User: The target is the hydrogenase maturation protease from Kosmotoga.

Target sequence: MKLRKRQVLFVGLGNPLRSDDTAGLLIIDRILEFPLSENWKAVKCYQTPENYLDALSKGKHDVIVFIDTVQGIEENYRIYEKEEIRDFSFSTHSFGLASIIDFLNRKKRFEIYLVGLRPAVLSLGTTLSLEMKRIIETIVKGFERECRK

Starting binder sequence: MKSPQLQYAEFLAEQIIEIKRRGEAGTPEGKRLIAQMVRMMRKLIRRSSDPRPFIRVLREALA

Backbone model:
Amino acid sequence: MKLRKRQVLFVGLGNPLRSDDTAGLLIIDRILEFPLSENWKAVKCYQTPENYLDALSKGKHDVIVFIDTVQGIEENYRIYEKEEIRDFSFSTHSFGLASIIDFLNRKKRFEIYLVGLRPAVLSLGTTLSLEMKRIIETIVKGFERECRK
Amino acid sequence: MKSPQLQYAEFLAEQIIEIKRRGEAGTPEGKRLIAQMVRMMRKLIRRSSDPRPFIRVLREALA
């Protein structure tokens, strides 16, 4: 996944009341603290990306990076391409993501990725697991290096 | 002009109609997909300032 000098929209998905399920939203907060080039934009869609279809479909971006928790992955995180997203079940809180991706590509040929984060704790609460804190740091540092270049 | 939400609702309706045309509406997978799409269309209706075109699209897809 190469983002340097690309027109990128980062999209955070998640539930801020479900522990590690807030991770995608927190990564967006961190990205917004970067000295962002004009090329990078970020939005939080929470659990309802269908309410943000204008932000997803319109604008200069041709790359969309969704950031969300994904259950069942063995890695701490995994980057999925658009075709891989269609091949597996949606995340529990990102209902309809594959159908939204299909709809978006009907309008424009977006390059689409999902950064799937492995949750340790999804119970009701606002406290992140130590595991998720470490994953967030790894992802944020990776994006920060892409931004600086 | 049509909102992106109404365009998305029309897209979902097309998928429901295609599942029915292929004779797959009664299969377990077809039922699951249609239920997910109907649930999404109902969310769009609930959030819309003018739900009438969305209701029409949903009604036609389910007819």
């Amino acid at each position: 996944m190469k983002l340097r000098k690309r027109q990128v929209l980062f999209v955070g998905l998640g539930n801020p009341l479900r522990s590690d399920d807030t991770a995608g939203l927190l990564i967006i907060d961190r990205i917004l603290e970067f000295p962002l080039s004009e090329n990078w934009k970020a939005v939080k869609c929470y659990q309802t990306p269908e309410n943000y279809l204008d932000a997803l479909s319109k604008g200069k971006h041709d790359v969309i990076v969704f950031i969300d928790t994904v259950q069942g992955i063995e890695e701490n995180y995994r980057i999925y391409e658009k075709e891989e997203i269609r091949d597996f079940s949606f995340s529990t809180h990102s209902f309809g993501l594959a159908s939204i991706i299909d709809f978006l590509n009907r309008k424009k040929r977006f390059e689409i990725y999902l950064v799937g984060l492995r949750p340790a704790v999804l119970s009701l609460g606002t406290t992140l697991s130590l595991e998720m804190k470490r994953i967030i740091e790894t992802i944020v540092k990776g994006f920060e290096r892409e931004c600086r270049k | 002009m049509k909102s992106p939400q109404l365009q998305y609702a029309e897209f979902l309706a097309e998928q429901i109609i295609e599942i029915k045309r292929r004779g797959e509406a009664g299969t377990p997978e077809g039922k699951r997909l249609i239920a997910q799409m109907v649930r999404m269309m109902r969310k769009l209706i609930r959030r819309s300032s003018d739900p009438r075109p969305f209701i029409r699209v949903l009604r036609e897809a389910l007819a």

Advisor: All the structures and binding changes here come from a computational model, not from measurement.

User: Do the binder mutations E14D, R39N and L44Y strengthen predicted binding?

Advisor: No, predicted binding gets weaker, so the start remains the parent sequence. On helix 1, E14 forms a salt bridge with target R106, which the shorter D14 loses. On helix 2, N39 drops a faint contact with target F95. Y44 hydrogen-bonds to the target's E50 backbone, but binder Q5 loses its own bond there, so this may be merely a trade.

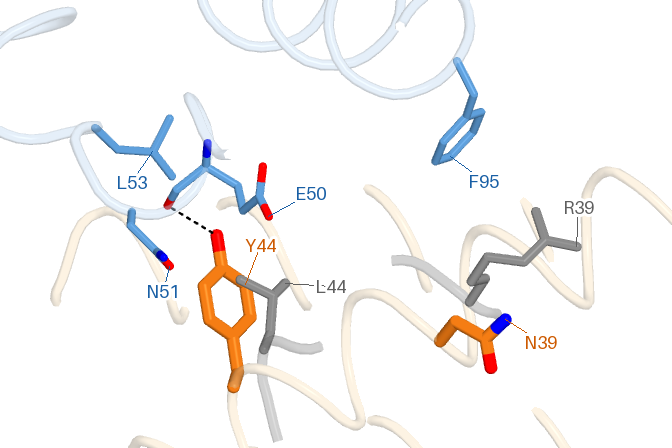
L44Y and R39N near target E50, N51 and F95, with old side chains gray, new ones orange and target residues blue. The close-ups each come from a single predicted structure, whose polar contacts are dashed; some don't hold up in repeat predictions, and the text doesn't count them.

User: Relative to the parent sequence, would P4L, R32I and Q36G be expected to raise or lower binding?

Advisor: Raise it, most likely, and this design becomes the parent sequence. Like the proline, L4 lies against target L53 and D54, but leucine may offer a better nonpolar fit. Position 32 has no lasting target contact with either residue, and G36 gives up most of the contact with target F95. No single mutation can take the credit.

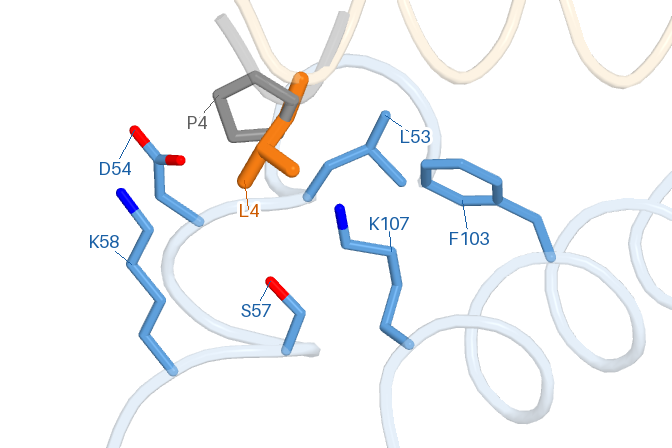
P4L beside target L53, D54 and K107.

User: Tell me whether the design with Y8F, L12N and Q15H gains or loses affinity.

Advisor: It loses predicted affinity. On helix 1, Y8 rests against target L53, I100 and F103 and hydrogen-bonds to S99. F8 keeps the ring contacts but lacks the hydroxyl for that bond. N12 bonds to S99 instead, apparently without compensating, and H15 loses a marginal contact with target R106.

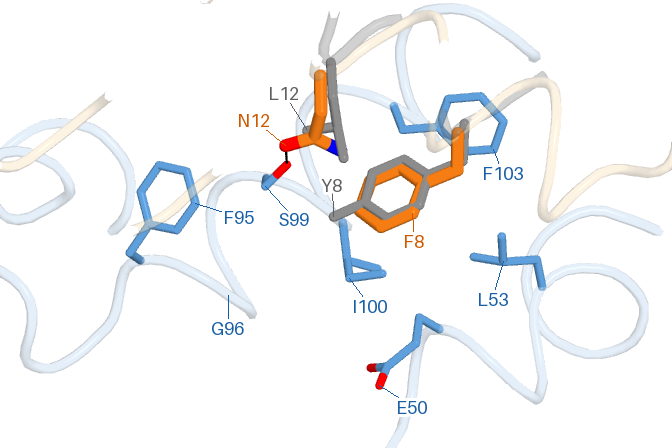
Y8F and L12N near target L53, S99, I100 and F103.

User: Would you expect Q15R, E29R and M37G to help the binder engage the target?

Advisor: Yes, they should help, and all three enter the parent sequence. Where Q15 only grazes target R106, the long, positive R15 forms a salt bridge with target D102. On helix 2, R29 gains contact with target F90, while position 37 stays at the fringe of F95. Binder Y8 also picks up target E50. The new charge pair is a plausible contributor, though it is not isolated.

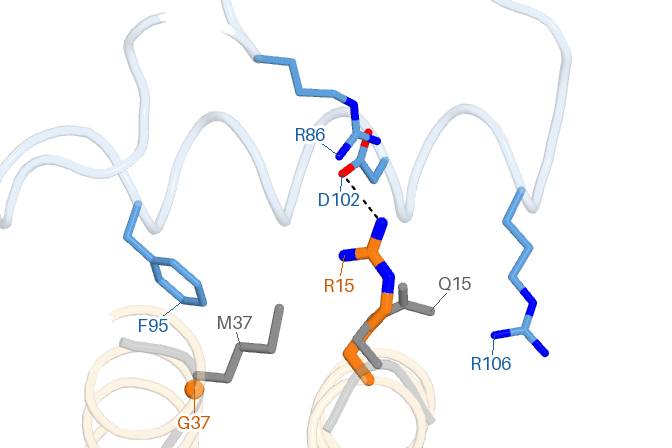
Q15R and M37G with target F95, D102 and R106.

User: Is the L4M, F11L and M40I version predicted to bind better than the parent sequence?

Advisor: No, it is predicted to be much poorer. M4 trades target K107 for K58 and F103. L11 still meets target D102, F103 and R106, but without a flat aromatic face, and I40 still meets target E50. Binder Q5 and Y8 lose their hydrogen bonds to the target, suggesting that helix 1 sits less well.

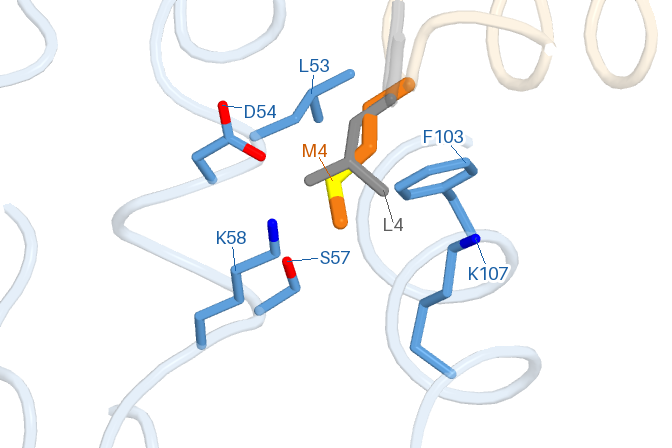
L4M among target L53, D54, K58, F103 and K107.

User: Do A13G and I32E strengthen predicted binding?

Advisor: No, predicted binding stays about the same, and the parent sequence is kept. Position 13 has no stable target contact either way, and E32 loses only a light touch on target F90. Binder Y8 and L44 slip off target E50 at no evident cost.

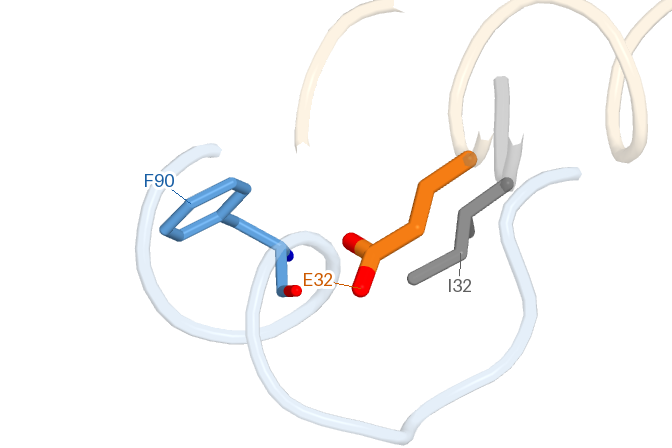
I32E near target F90.

User: Would E14D, K43E and R47Y be expected to raise or lower binding?

Advisor: Lower it, most likely. D14 again loses the salt bridge to target R106. On helix 2, Y47 keeps little of the arginine's contact with target N51. Position 43 only skims target E50 either way, but replacing lysine with glutamate puts like charges near each other, which may add to the loss.

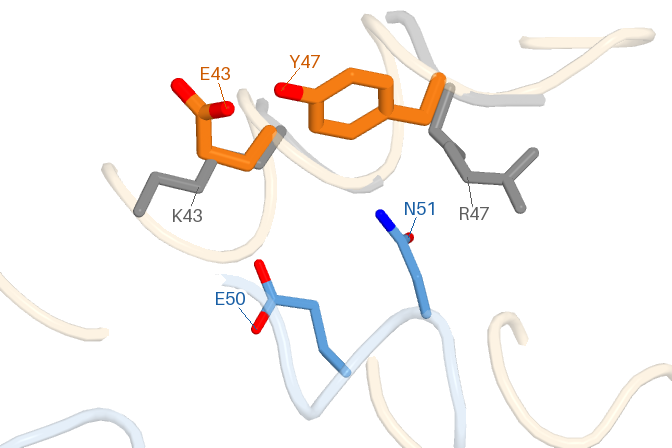
R47Y and K43E beside target E50 and N51.

User: Tell me whether F11A, L12I and R29P gain or lose affinity.

Advisor: The design loses predicted affinity. The small A11 still touches target D102 and F103 but cannot reach R106. I12 loses target F95, and P29 loses target F90. The Y8 bond to target S99 also goes. New salt bridges, from binder E10 and E18 to target R106 and R86, apparently cannot make up for this.

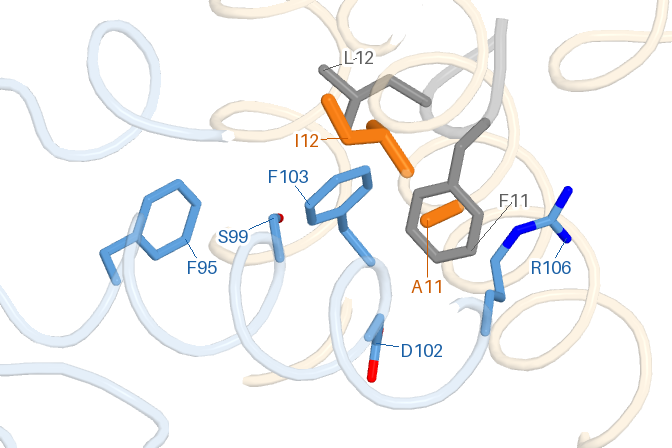
F11A and L12I near target F95, D102, F103 and R106.

User: Would you expect Q7A and F11S to help engagement?

Advisor: No, they should hinder it severely. On helix 1, A7 stays against target F103 but cannot make the glutamine's hydrogen bond to K107. S11 bonds to the target's F103 backbone yet loses R106, and Y8 loses its bond to target S99. Two small side chains probably leave too much of the F103 patch uncovered.

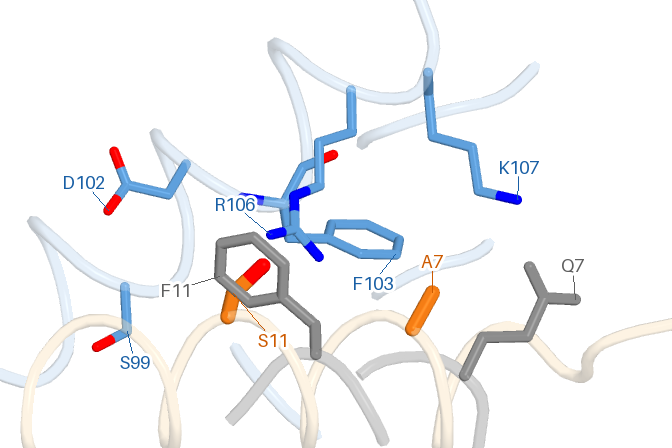
F11S and Q7A facing target F103, R106 and K107.

User: Is the L4V and F11M version predicted to be a better binder?

Advisor: No, they are predicted to be on par, so the parent sequence stays. V4 holds target L53 and D54, exchanging K107 for F103. M11 retains all the phenylalanine's partners and adds target S99. Long, flexible methionine may fill the space of the ring adequately, although binder Q5 loses its hold on target E50 and L53.

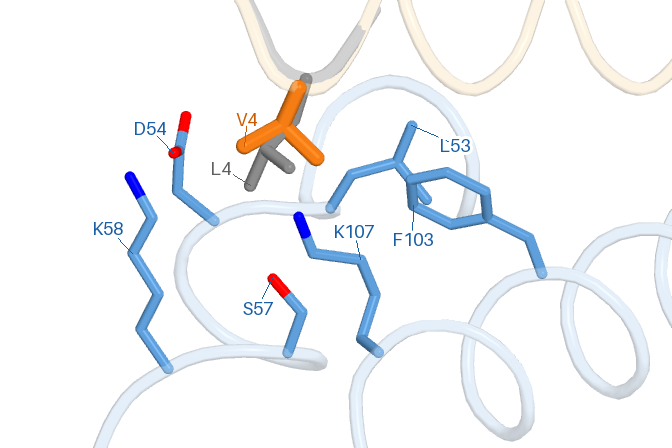
L4V beside target L53, D54, F103 and K107.

User: Do Q5M, L33R and G36A strengthen predicted binding?

Advisor: No, predicted binding weakens. The amide of Q5 hydrogen-bonds to the target's E50 backbone, whereas methionine has no such donor and only brushes E50, N51 and L53. On helix 2, R33 loses contact with target F95 while A36 gains it. The missing hydrogen bond may matter, but its effect is not separated from the others.

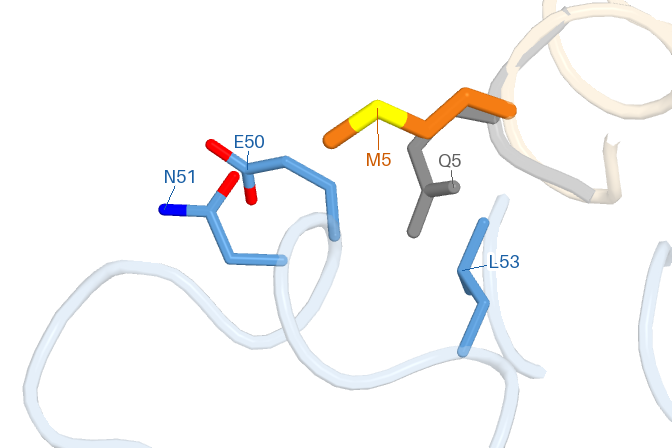
Q5M near target E50, N51 and L53.

User: Would L4Y, L12N and R47H be expected to raise or lower binding?

Advisor: Most likely lower it, and by a lot. Y4 keeps the leucine's partners and adds target S57 and K58, but binder Q5 loses target L53, so the bulky ring may crowd this end of helix 1. N12 swaps nonpolar contact with target F95 for a hydrogen bond to S99, and H47 keeps only a weak touch on target N51.

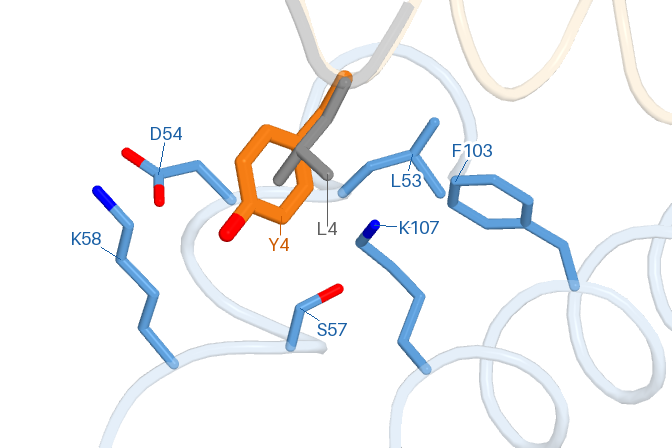
L4Y with target L53, D54, S57, K58 and K107.

User: Tell me whether E14W, G36V and L44R gain or lose affinity.

Advisor: Predicted affinity falls. Uncharged W14 cannot form the salt bridge to target R106. V36 settles against target F95, and R44 exchanges contact with target E50 for a hydrogen bond to N51. Binder R15 gains a bond to target S99 while Y8 loses its own. The new interactions seem worth less than those they displace.

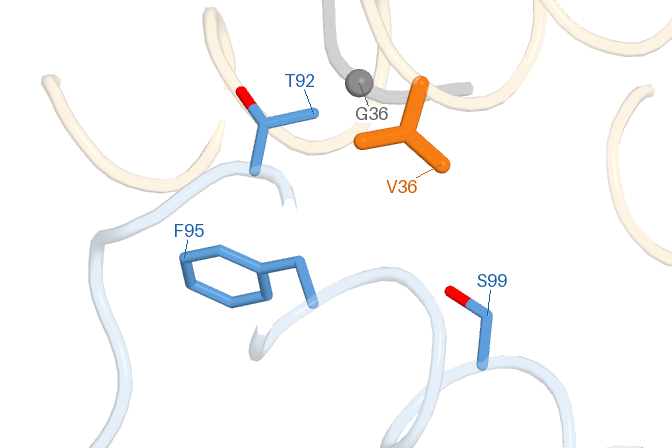
G36V near target T92, F95 and S99.

User: Would you expect L4P, R29E and G36Q to help engagement?

Advisor: No, they should hinder it. All three restore starting residues. P4 loses target K107 and E29 loses target F90, while Q36 and binder R39 both gain contact with target F95. This suggests that covering F95 is not enough to offset losses elsewhere.

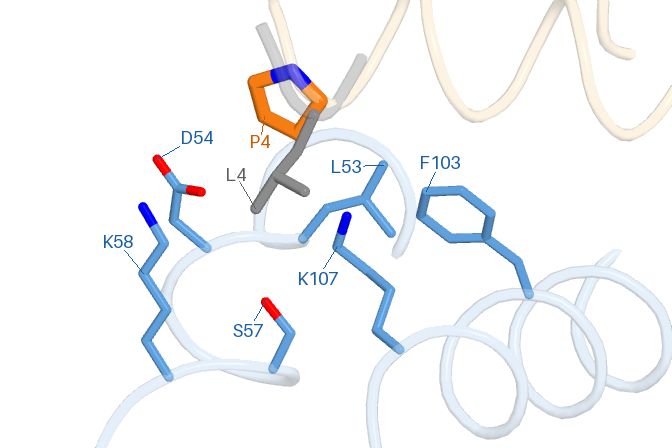
L4P beside target L53, D54 and K107.

User: Is the Y8L and R15V version predicted to bind better than the parent sequence?

Advisor: No, it is predicted to be far poorer. L8 keeps target L53 and F103 but loses E50, I100 and S99, including the hydrogen bond. The short, neutral V15 loses the salt bridge to target D102. Helix 1 probably gives up two anchors at once, and their separate costs are unknown.

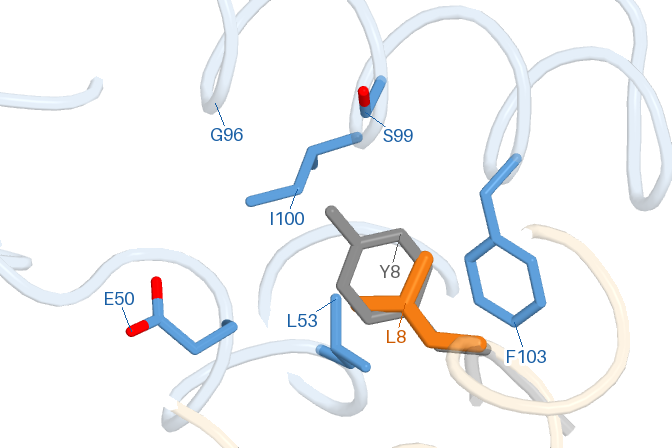
Y8L among target E50, L53, S99, I100 and F103.

User: Do F11L, E14D and R29Y strengthen predicted binding?

Advisor: No, predicted binding gets much weaker. Their own contacts do not explain it: L11 keeps the same partners, D14 retains the bridge to target R106 this time, and Y29 still meets target F90. However, binder Q5 loses target E50 and L53, and Q7 loses target F103. Both designs with L11 fare very badly, hinting that its branched shape fits poorly.

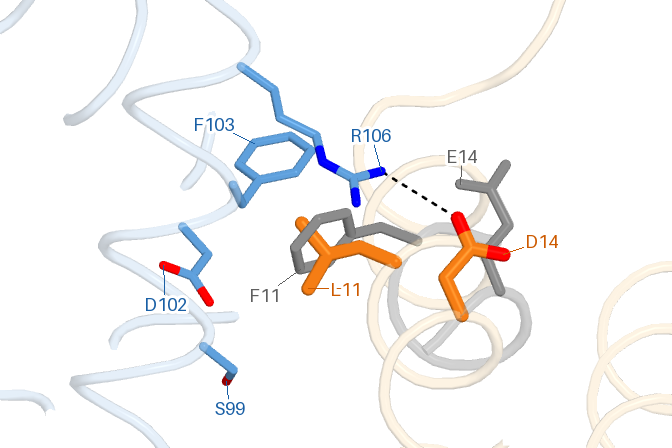
F11L and E14D facing target D102, F103 and R106.

User: Would L33E and S48A be expected to raise or lower binding?

Advisor: Raise it, most likely, making this design the parent sequence. E33, on helix 2, gives up the leucine's contact with target F95, and position 48, in a loop, has no lasting target contact before or after. The contacts do not explain the gain, which might arise within the binder's own fold.

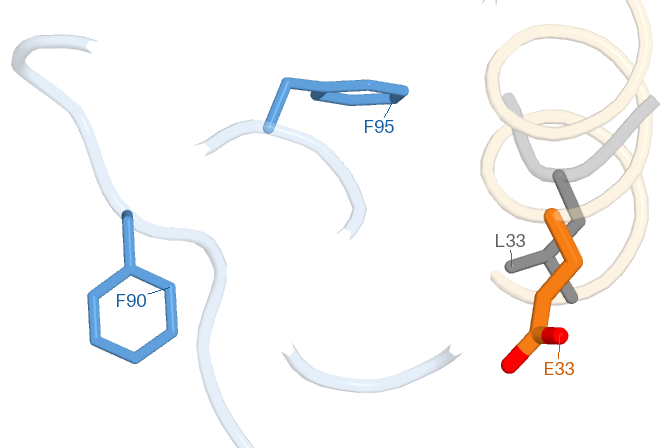
L33E near target F90 and F95.

User: Tell me whether E24L, G26D and I55R gain or lose affinity.

Advisor: Neither; predicted affinity is about unchanged, and the parent sequence stands. Positions 24 and 26 lie in a loop and 55 in helix 3. None holds a target contact with either residue, which probably explains the indifference.

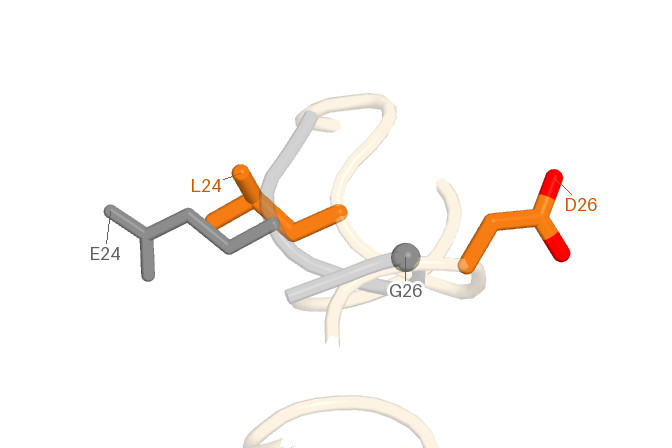
E24L and G26D, with no target residue close enough to draw.

User: Which design is best overall?

Advisor: The one carrying P4L, Q15R, E29R, R32I, L33E, Q36G, M37G and S48A. It is predicted to bind far better than the start, with a confidently modelled interface.

Final binder sequence: MKSLQLQYAEFLAERIIEIKRRGEAGTPRGKIEIAGGVRMMRKLIRRASDPRPFIRVLREALA

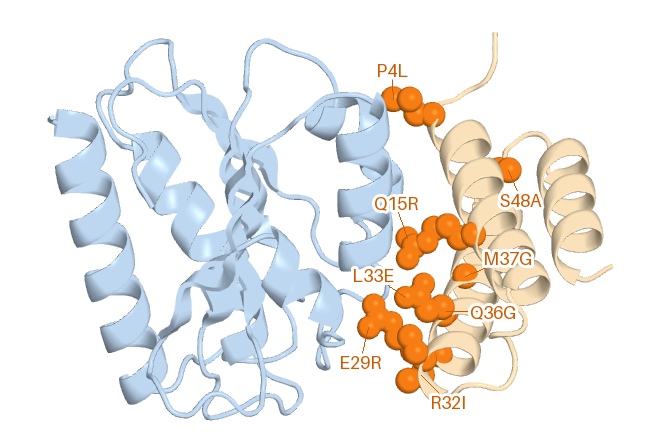
The final complex, with the target pale blue, the binder pale orange and side chains that differ from the start as orange spheres.

User: What does this target want from a binder?

Advisor: The predictions favor an interface carried by binder helix 1, although mutations always come in groups, so each preference is an inference. At its center, they favor tyrosine at 8, with its ring against target L53, I100 and F103 and its hydroxyl bonded to S99. Position 11 suits phenylalanine over target D102, F103 and R106, with methionine apparently tolerated. Position 4 suits a modest aliphatic residue, leucine or perhaps valine, against target L53 and D54.

Around this core, they favor Q5 bonding to the target's E50 backbone, Q7 bonding to target K107, and two salt bridges: E14 to target R106 and R15 to target D102. On helix 2, M40 and L44 support the interface at target E50, while firm contact with target F95 seems dispensable.

The predictions argue against proline, methionine or tyrosine at 4, phenylalanine or leucine at 8, leucine or small residues at 11, asparagine at 12, and shortening or neutralizing the charged side chains at 14 and 15.